Engineer: The target is a Campylobacter ATP/GTP binding protein: MSKKFELILSENELLNLVKILPKDGVIVLKGNLASGKTTLVKQIVKFHGISEVATSPTFSVMQNYGEIYHYDIYNSGFEGILKNGLYENFFEDGLHLVEWGDENLMKLLEKFGLDYCVVEIENLDKKRKYKVSYA

The starting binder is: PDFEAAFARLREVAGEDVAEFAQMRYKHASKQLAKGATREKMERLMAKVERKVEELLQTMNPEQQRALLAFKEALKEYVREGVEELERRRGQ

The predicted pose of the binder on its target:
């Protein structure tokens, strides 16, 4: 809908992306296995001055580091967001990082008027391409 | 304002999705006020609600619009009163 851009970065250049990503709201992270979604989450968490080392909450679905909420819905999919009202957490102030978000998640965010952007990650040899779309 | 009546009316004329939007926005505002949210935070909250309401109004008939605007004004009043109460407590 609104702004889109692409960056091709090596891992040591990743701060160039992190600096310009939203500091609150929802970031939906898309990409195949080993595309670098968790690596990006680690850099975001570090950028916000949080000393904890981020790991994907694949089985717990969600965990938080201060005001950064980290979700992984690889196993549960959109249904994991619906169970027990987990989606209500997206209303909390802070930055919400969702690995493996899909079309259903984005429709839910739009229904509730929650701001989000999408970061698609693709491996390119020794670098990665990051496509960022703002909704 | 009677928010349950507002939700019921929205569900009746605009459907479940709009009613759920309203219910969640009220729930979130109430939670933030209970936590002692600042005026600035509540203003940002209302700005997000107003933006979504403007978007929804673009696709609504007049009956739906009246119901949604009634909710928005009720929530705006609720938030304003809540912030004033919090500020009064801090000023004592």
């Amino acid at each position: 809908m609104s702004k889109k851009f692409e960056l091709i970065l090596s891992e040591n250049e990743l701060l160039n992306l992190v600096k310009i990503l939203p500091k609150d709201g929802v970031i939906v992270l898309k990409g195949n296995l080993a595309s670098g979604k968790t690596t990006l989450v680690k850099q975001i968490v570090k950028f916000h001055g949080i000393s904890e080392v981020a790991t994907s909450p694949t089985f717990s679905v969600m965990q938080n580091y201060g005001e950064i909420y980290h979700y992984d819905i690889y196993n549960s999919g959109f249904e994991g967001i619906l169970k027990n009202g987990l989606y209500e957490n997206f209303f909390e102030d802070g930055l919400h990082l969702v690995e493996w978000g899909d079309e259903n998640l984005m429709k839910l965010l739009e229904k509730f008027g929650l701001d989000y952007c999408v970061v698609e990650i693709e491996n390119l040899d020794k670098k990665r391409k990051y496509k960022v779309s703002y909704a | 304002p009677d928010f349950e009546a507002a939700f019921a009316r929205l569900r009746e004329v605009a459907g479940e999705d709009v009613a759920e939007f309203a219910q969640m926005r009220y729930k979130h505002a109430s939670k933030q006020l209970a936590k002692g949210a600042t005026r600035e935070k509540m203003e940002r909250l209302m700005a997000k609600v107003e933006r979504k309401v403007e978007e929804l109004l673009q696709t609504m008939n007049p009956e739906q619009q009246r119901a949604l605007l009634a909710f928005k004004e009720a929530l705006k009043e609720y938030v304003r009163e809540g912030v004033e109460e919090l500020e009064r407590r801090r000023g004592q």

Analyst: All structures and binding effects here are computed, not measured.

Engineer: The first trial is F21→Y + K52→L. Binder F21 packs on target F112, while binder K52 hydrogen-bonds to target E110's backbone and rests against G113. Does binding improve?

Analyst: No, predicted binding declines sharply, with no reliable placement on the target. Leucine cannot make lysine's hydrogen bond, but either swap could be responsible.

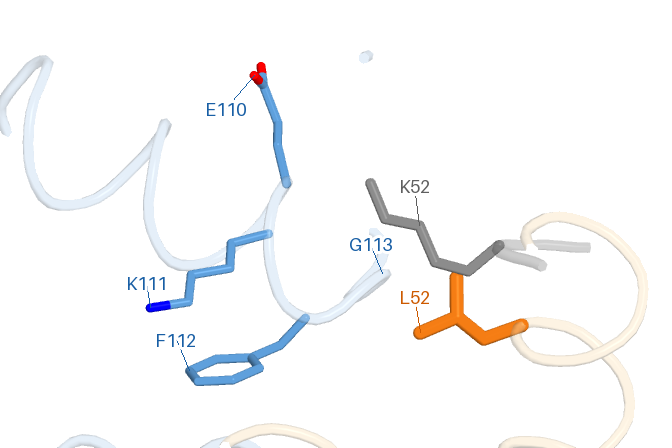
K52→L near target E110 and G113, with the old side chain gray, the new one orange and target residues blue. Each close-up shows one of several predicted models, with close polar atoms joined by dashes; only those that persist from model to model count as bonds in the text.

Engineer: Does F21→W alone, at that contact with target F112, sacrifice strength?

Analyst: Yes, predicted strength drops. Tryptophan still meets F112, and binder Q32 gains a hydrogen bond to target E92. However, binder R25 loses its bonds to the target backbone at F112 and G113, and binder K31 its salt bridge to E92. The larger ring may displace the helix.

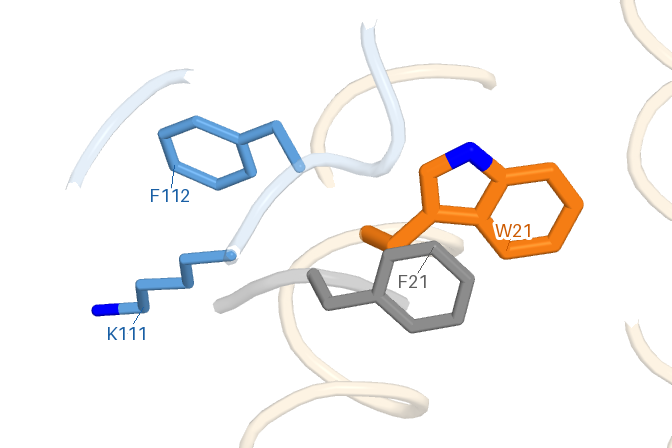
F21→W beside target K111 and F112.

Engineer: D17→L + K35→M + R51→Q replaces residues that form salt bridges with target K111, E92 and D115, respectively. True or false: it outperforms the incumbent.

Analyst: False, it is predicted to do far worse, with no dependable docking. Charge pairing probably matters, though the three losses cannot be separated.

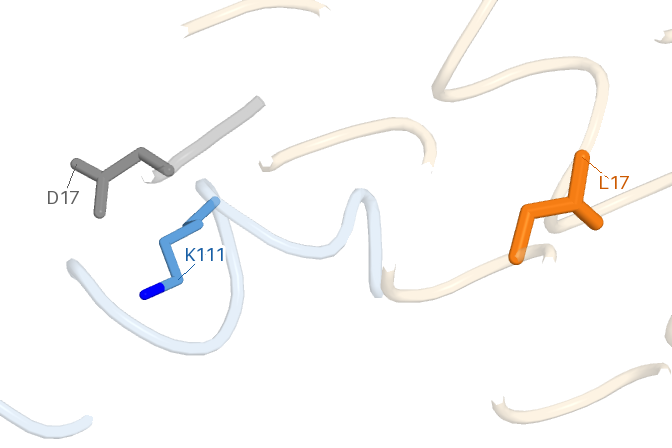
D17→L near target K111, overlaid on the earlier design's pose.

Engineer: Take R25→N + K31→R + K52→A. On the target, R25 touches F91 and bonds to the F112 and G113 backbone, K31 pairs with E92, and K52 bonds to E110. Upgrade or downgrade?

Analyst: A large predicted downgrade, leaving the binding position uncertain. The shorter residues at 25 and 52 may not reach the target backbone.

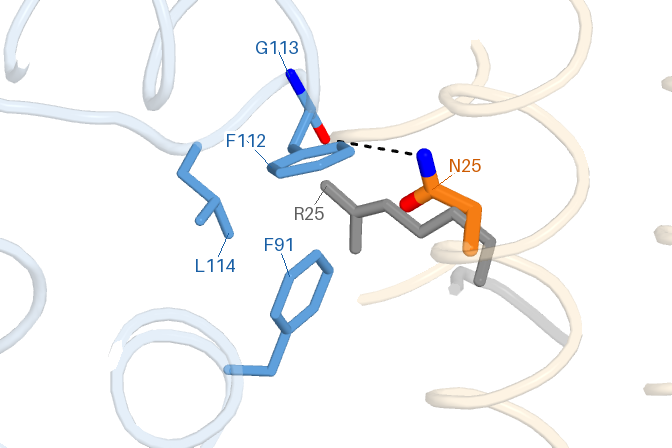
R25→N near target F91, F112 and G113.

Engineer: Next is F21→P + M24→L + H28→Y. F21 contacts target F112, M24 nestles among target Y87, E88, F91 and F112, and H28 lies against F91 and bonds to its backbone. Does the hold strengthen?

Analyst: No, modelled binding is much weaker, and no convincing complex emerges. Proline tends to disrupt helices, though all three swaps disturb the central packing.

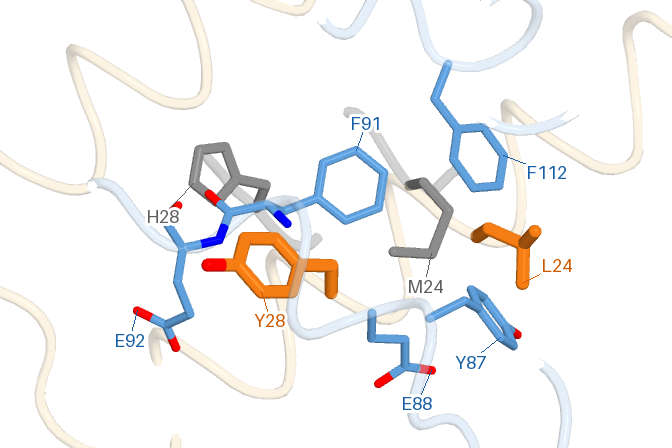
M24→L + H28→Y near target Y87, E88, F91 and F112.

Engineer: In E20→D + H28→N + F71→W, E20 pairs with target K111, H28 has its target F91 contacts, and F71 has no lasting target contact. Does binding improve?

Analyst: Yes, predicted binding improves, making this the incumbent. D20 keeps the salt bridge and adds packing against K111. N28 touches F91 without the hydrogen bond, and W71 stays off the target. The shorter acid may fit more snugly, but no swap earns individual credit.

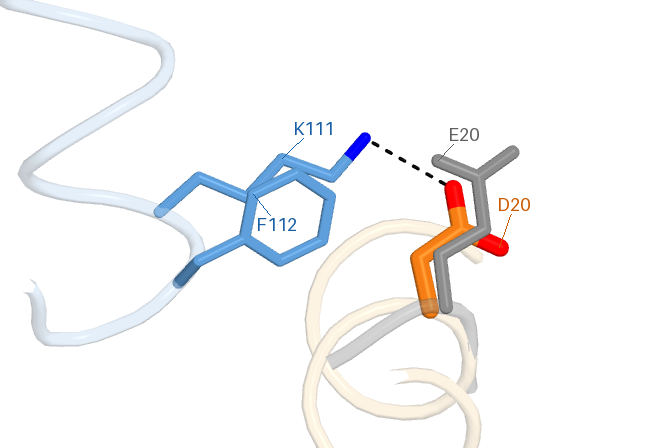
E20→D beside target K111 and F112.

Engineer: Does R25→W + R51→K sacrifice strength? R25 contacts target F91 and the F112 and G113 backbone, and R51 pairs with target D115.

Analyst: No, computed strength improves, and both swaps carry forward. W25 packs against target F91 and L114 and retains the F112 backbone bond. K51 keeps the D115 bridge, and binder K48 gains one to target D93. Tryptophan plausibly suits this patch by combining a broad hydrophobic face with a hydrogen-bond donor.

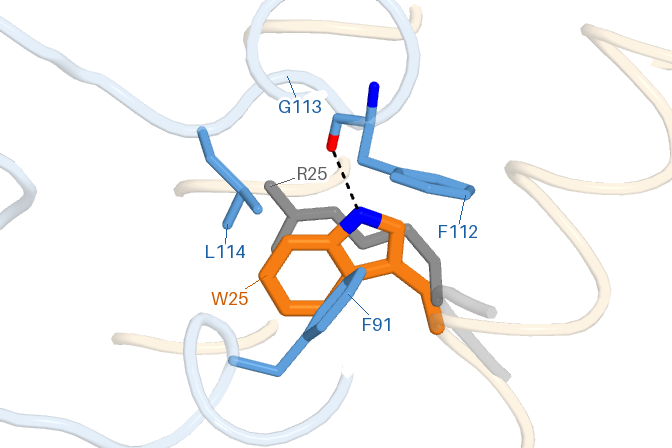
R25→W among target F91, F112, G113 and L114.

Engineer: K76→R alters a residue with no persistent target contact. True or false: it beats the incumbent.

Analyst: False, they roughly tie in the prediction. Arginine makes no lasting contact either, and the incumbent stays.

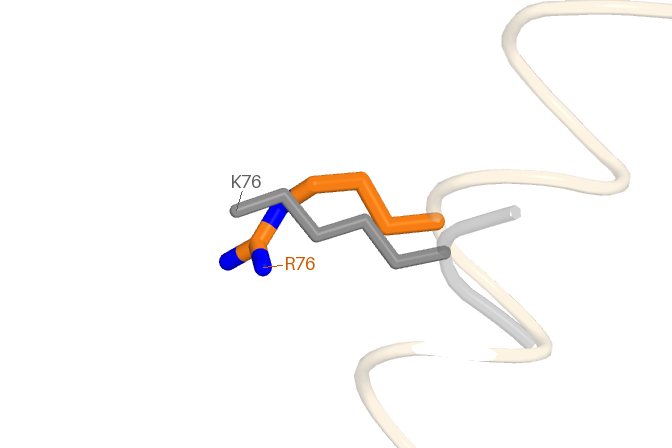
K76→R, with no target residue near enough to draw.

Engineer: M24→H + W25→L changes the methionine among the target's aromatic rings and the tryptophan against target F91 and L114. Upgrade or downgrade?

Analyst: A steep predicted downgrade, without a trustworthy bound arrangement. Histidine is more polar than methionine, and leucine lacks tryptophan's breadth and donor. Either could spoil the fit.

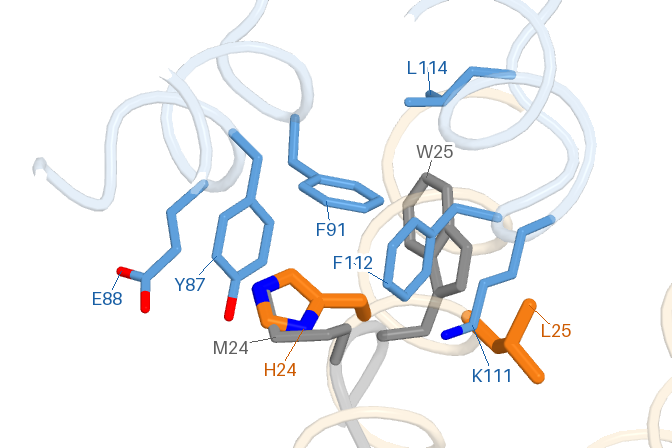
M24→H + W25→L near target Y87, F91, F112 and L114.

Engineer: Does D20→E + Q32→P + K52→Y strengthen the hold? On the target, D20 pairs with K111, Q32 hydrogen-bonds to E92, and K52 bonds to E110's backbone.

Analyst: No, expected binding is far weaker, and the placement is unresolved. A helical proline and the lost lysine are both suspects.

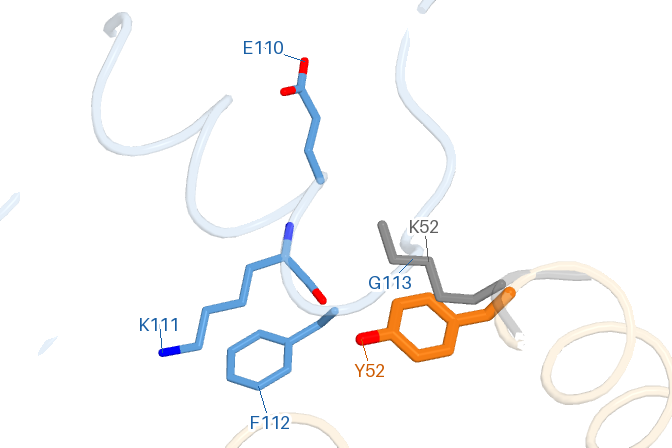
K52→Y near target E110 and G113, superimposed on the earlier design's pose.

Engineer: K52→D alone changes that contact with target E110 and G113. Does binding improve?

Analyst: No, predicted binding falls heavily, with no credible docking. This isolates position 52. Aspartate is short, cannot donate the hydrogen bond, and is probably repelled by the acidic surroundings.

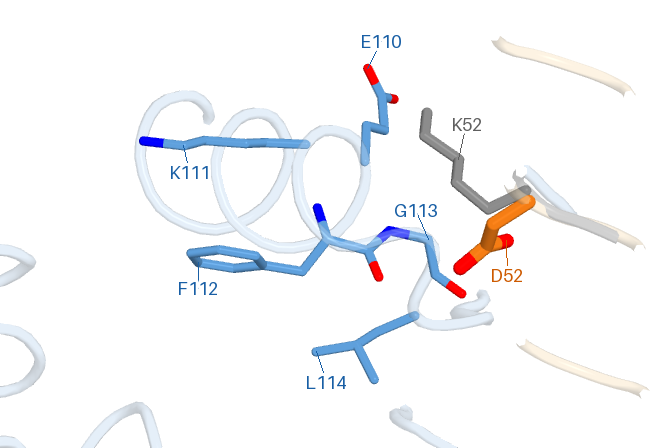
K52→D near target E110 and G113, laid over the earlier design's pose.

Engineer: Does W25→Q + Q58→E sacrifice strength? W25 covers target F91 and L114 and bonds to F112's backbone, while Q58 has no regular target contact.

Analyst: Yes, the prediction is weaker. Q25 keeps the bond but loses the packing, and E58 stays off the target. Binder K41 gains a bridge to target D93, but binder K48 and K51 lose theirs, and M24 leaves target Y87. Reduced hydrophobic coverage is a likely contributor.

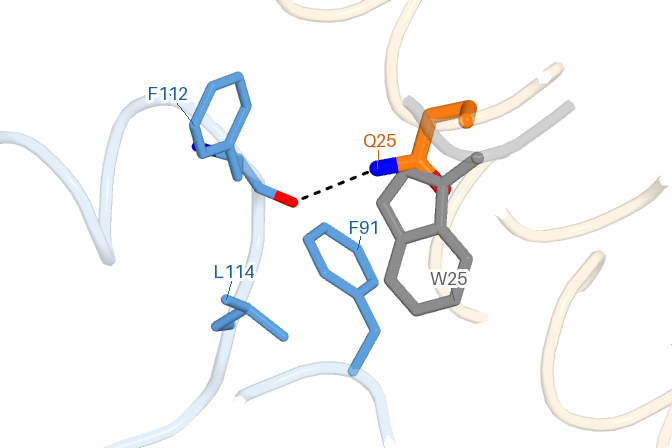
W25→Q near target F91, F112 and L114.

Engineer: In N28→M + K52→N, N28 touches target F91, and K52 contacts target E110 and G113. True or false: this outperforms the incumbent.

Analyst: False, it is predicted to underperform. M28 packs on target E88 and F91, while N52 touches G113 and bonds to its backbone instead of E110's. Binder M24 loses E88, and binder K31 switches from target E92 to E88. These rearrangements apparently fail to compensate.

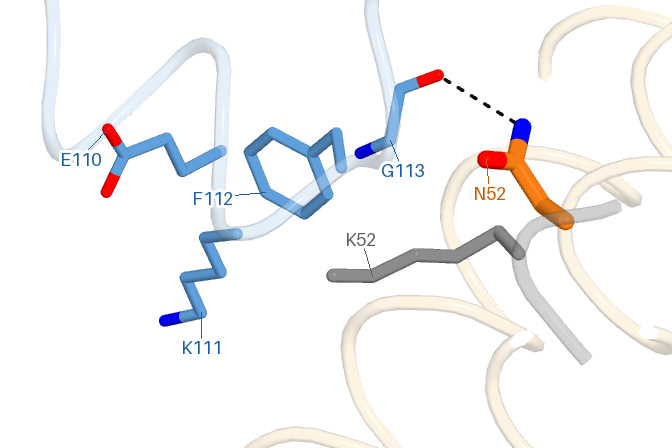
K52→N near target E110 and G113.

Engineer: N28→H returns the starting residue to that contact with target F91. Upgrade or downgrade?

Analyst: A predicted upgrade, and the new incumbent. Histidine restores the F91 backbone bond and packs against both F91 and target E92, probably because its ring offers a donor and a flat face together. The earlier three-swap gain may therefore have come despite N28.

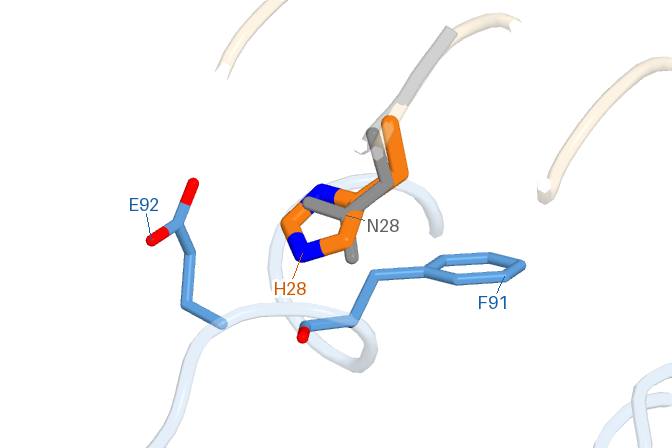
N28→H beside target F91 and E92.

Engineer: Does F21→L + H28→F + K35→F strengthen the hold? On the target, F21 touches F112, H28 contacts F91 and E92, and K35 pairs with E92.

Analyst: No, modelled binding weakens greatly, with no well-defined complex. The phenylalanines can supply neither the hydrogen bond nor the salt bridge, though L21 may also contribute.

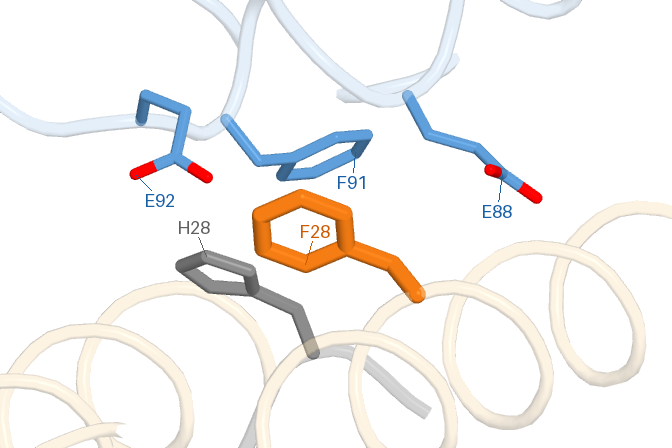
H28→F near target E88, F91 and E92.

Engineer: W25→Y changes the ring contacting target F91, L114 and F112's backbone. Does binding improve?

Analyst: No, predicted binding declines sharply. Tyrosine keeps F91 and the backbone bond but misses L114, and binder H28 loses its packing on target E92. Tryptophan's breadth seems important, although these contacts don't fully explain so large a drop.

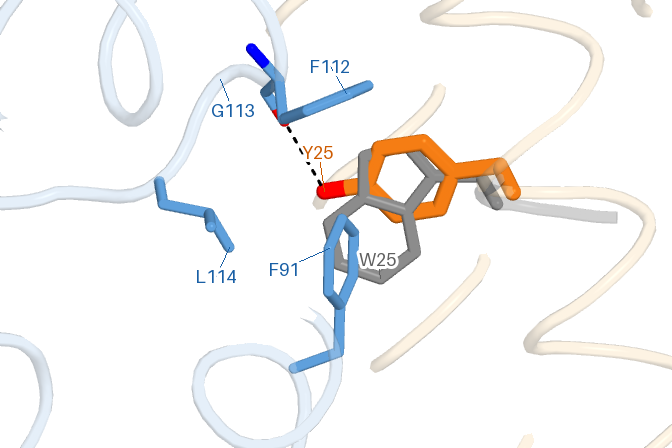
W25→Y among target F91, F112, G113 and L114.

Engineer: Does F21→I + K41→R + K52→Y sacrifice strength? On the target, F21 contacts F112, K41 only grazes D93, and K52 contacts E110 and G113.

Analyst: Yes, predicted strength drops greatly, and no reliable bound position appears. Positions 21 and 52 are the likelier causes, since single swaps at each also hurt.

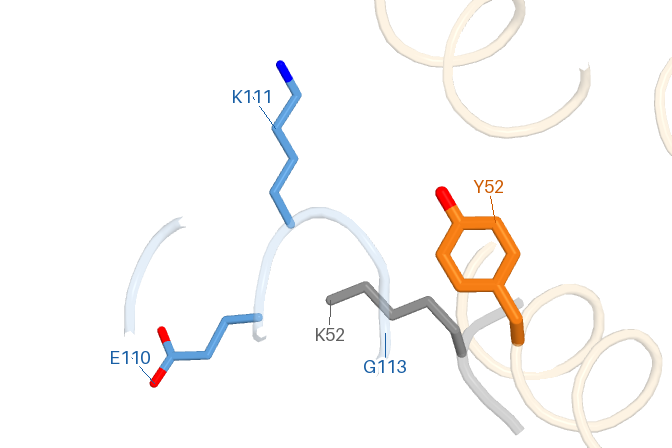
K52→Y near target E110, K111 and G113.

Engineer: Which design is best overall?

Analyst: The one carrying E20→D + R25→W + R51→K + F71→W, with H28 restored. It is predicted to bind far better than the start, through a confidently modelled interface: PDFEAAFARLREVAGEDVADFAQMWYKHASKQLAKGATREKMERLMAKVEKKVEELLQTMNPEQQRALLAWKEALKEYVREGVEELERRRGQ

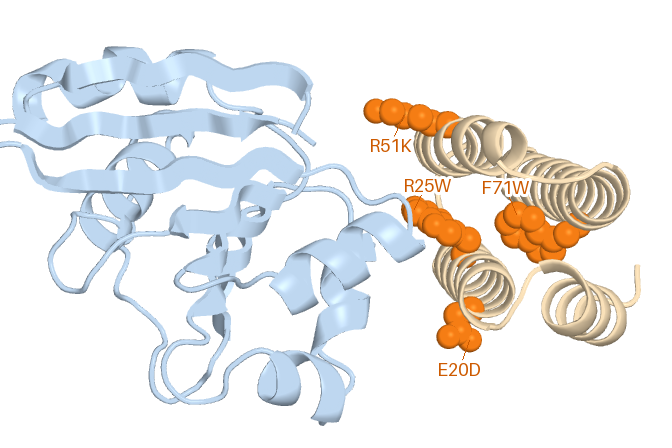
The final complex, with the target pale blue, the binder pale orange and side chains differing from the start as orange spheres.

Engineer: What does this target want from a binder?

Analyst: The predictions favor a helix presenting F21, M24 and W25 to the target's hydrophobic Y87, F91, F112 and L114. Binder W25, H28 and K52 add hydrogen bonds to the target backbone at F112, F91 and E110, respectively. Single swaps support phenylalanine at 21, tryptophan at 25, histidine at 28 and lysine at 52, whereas M24 changes only alongside others.

Around that core, they favor complementary charges: binder D17 and D20 facing target K111, and binder K27, K31, K35, R44, K48 and K51 facing target E88, E92, D93 and D115. They argue against extra bulk at 21, a smaller ring at 25 and an acid at 52. Less certainly, they discourage stripping several salt bridges at once or putting proline in the binding helix.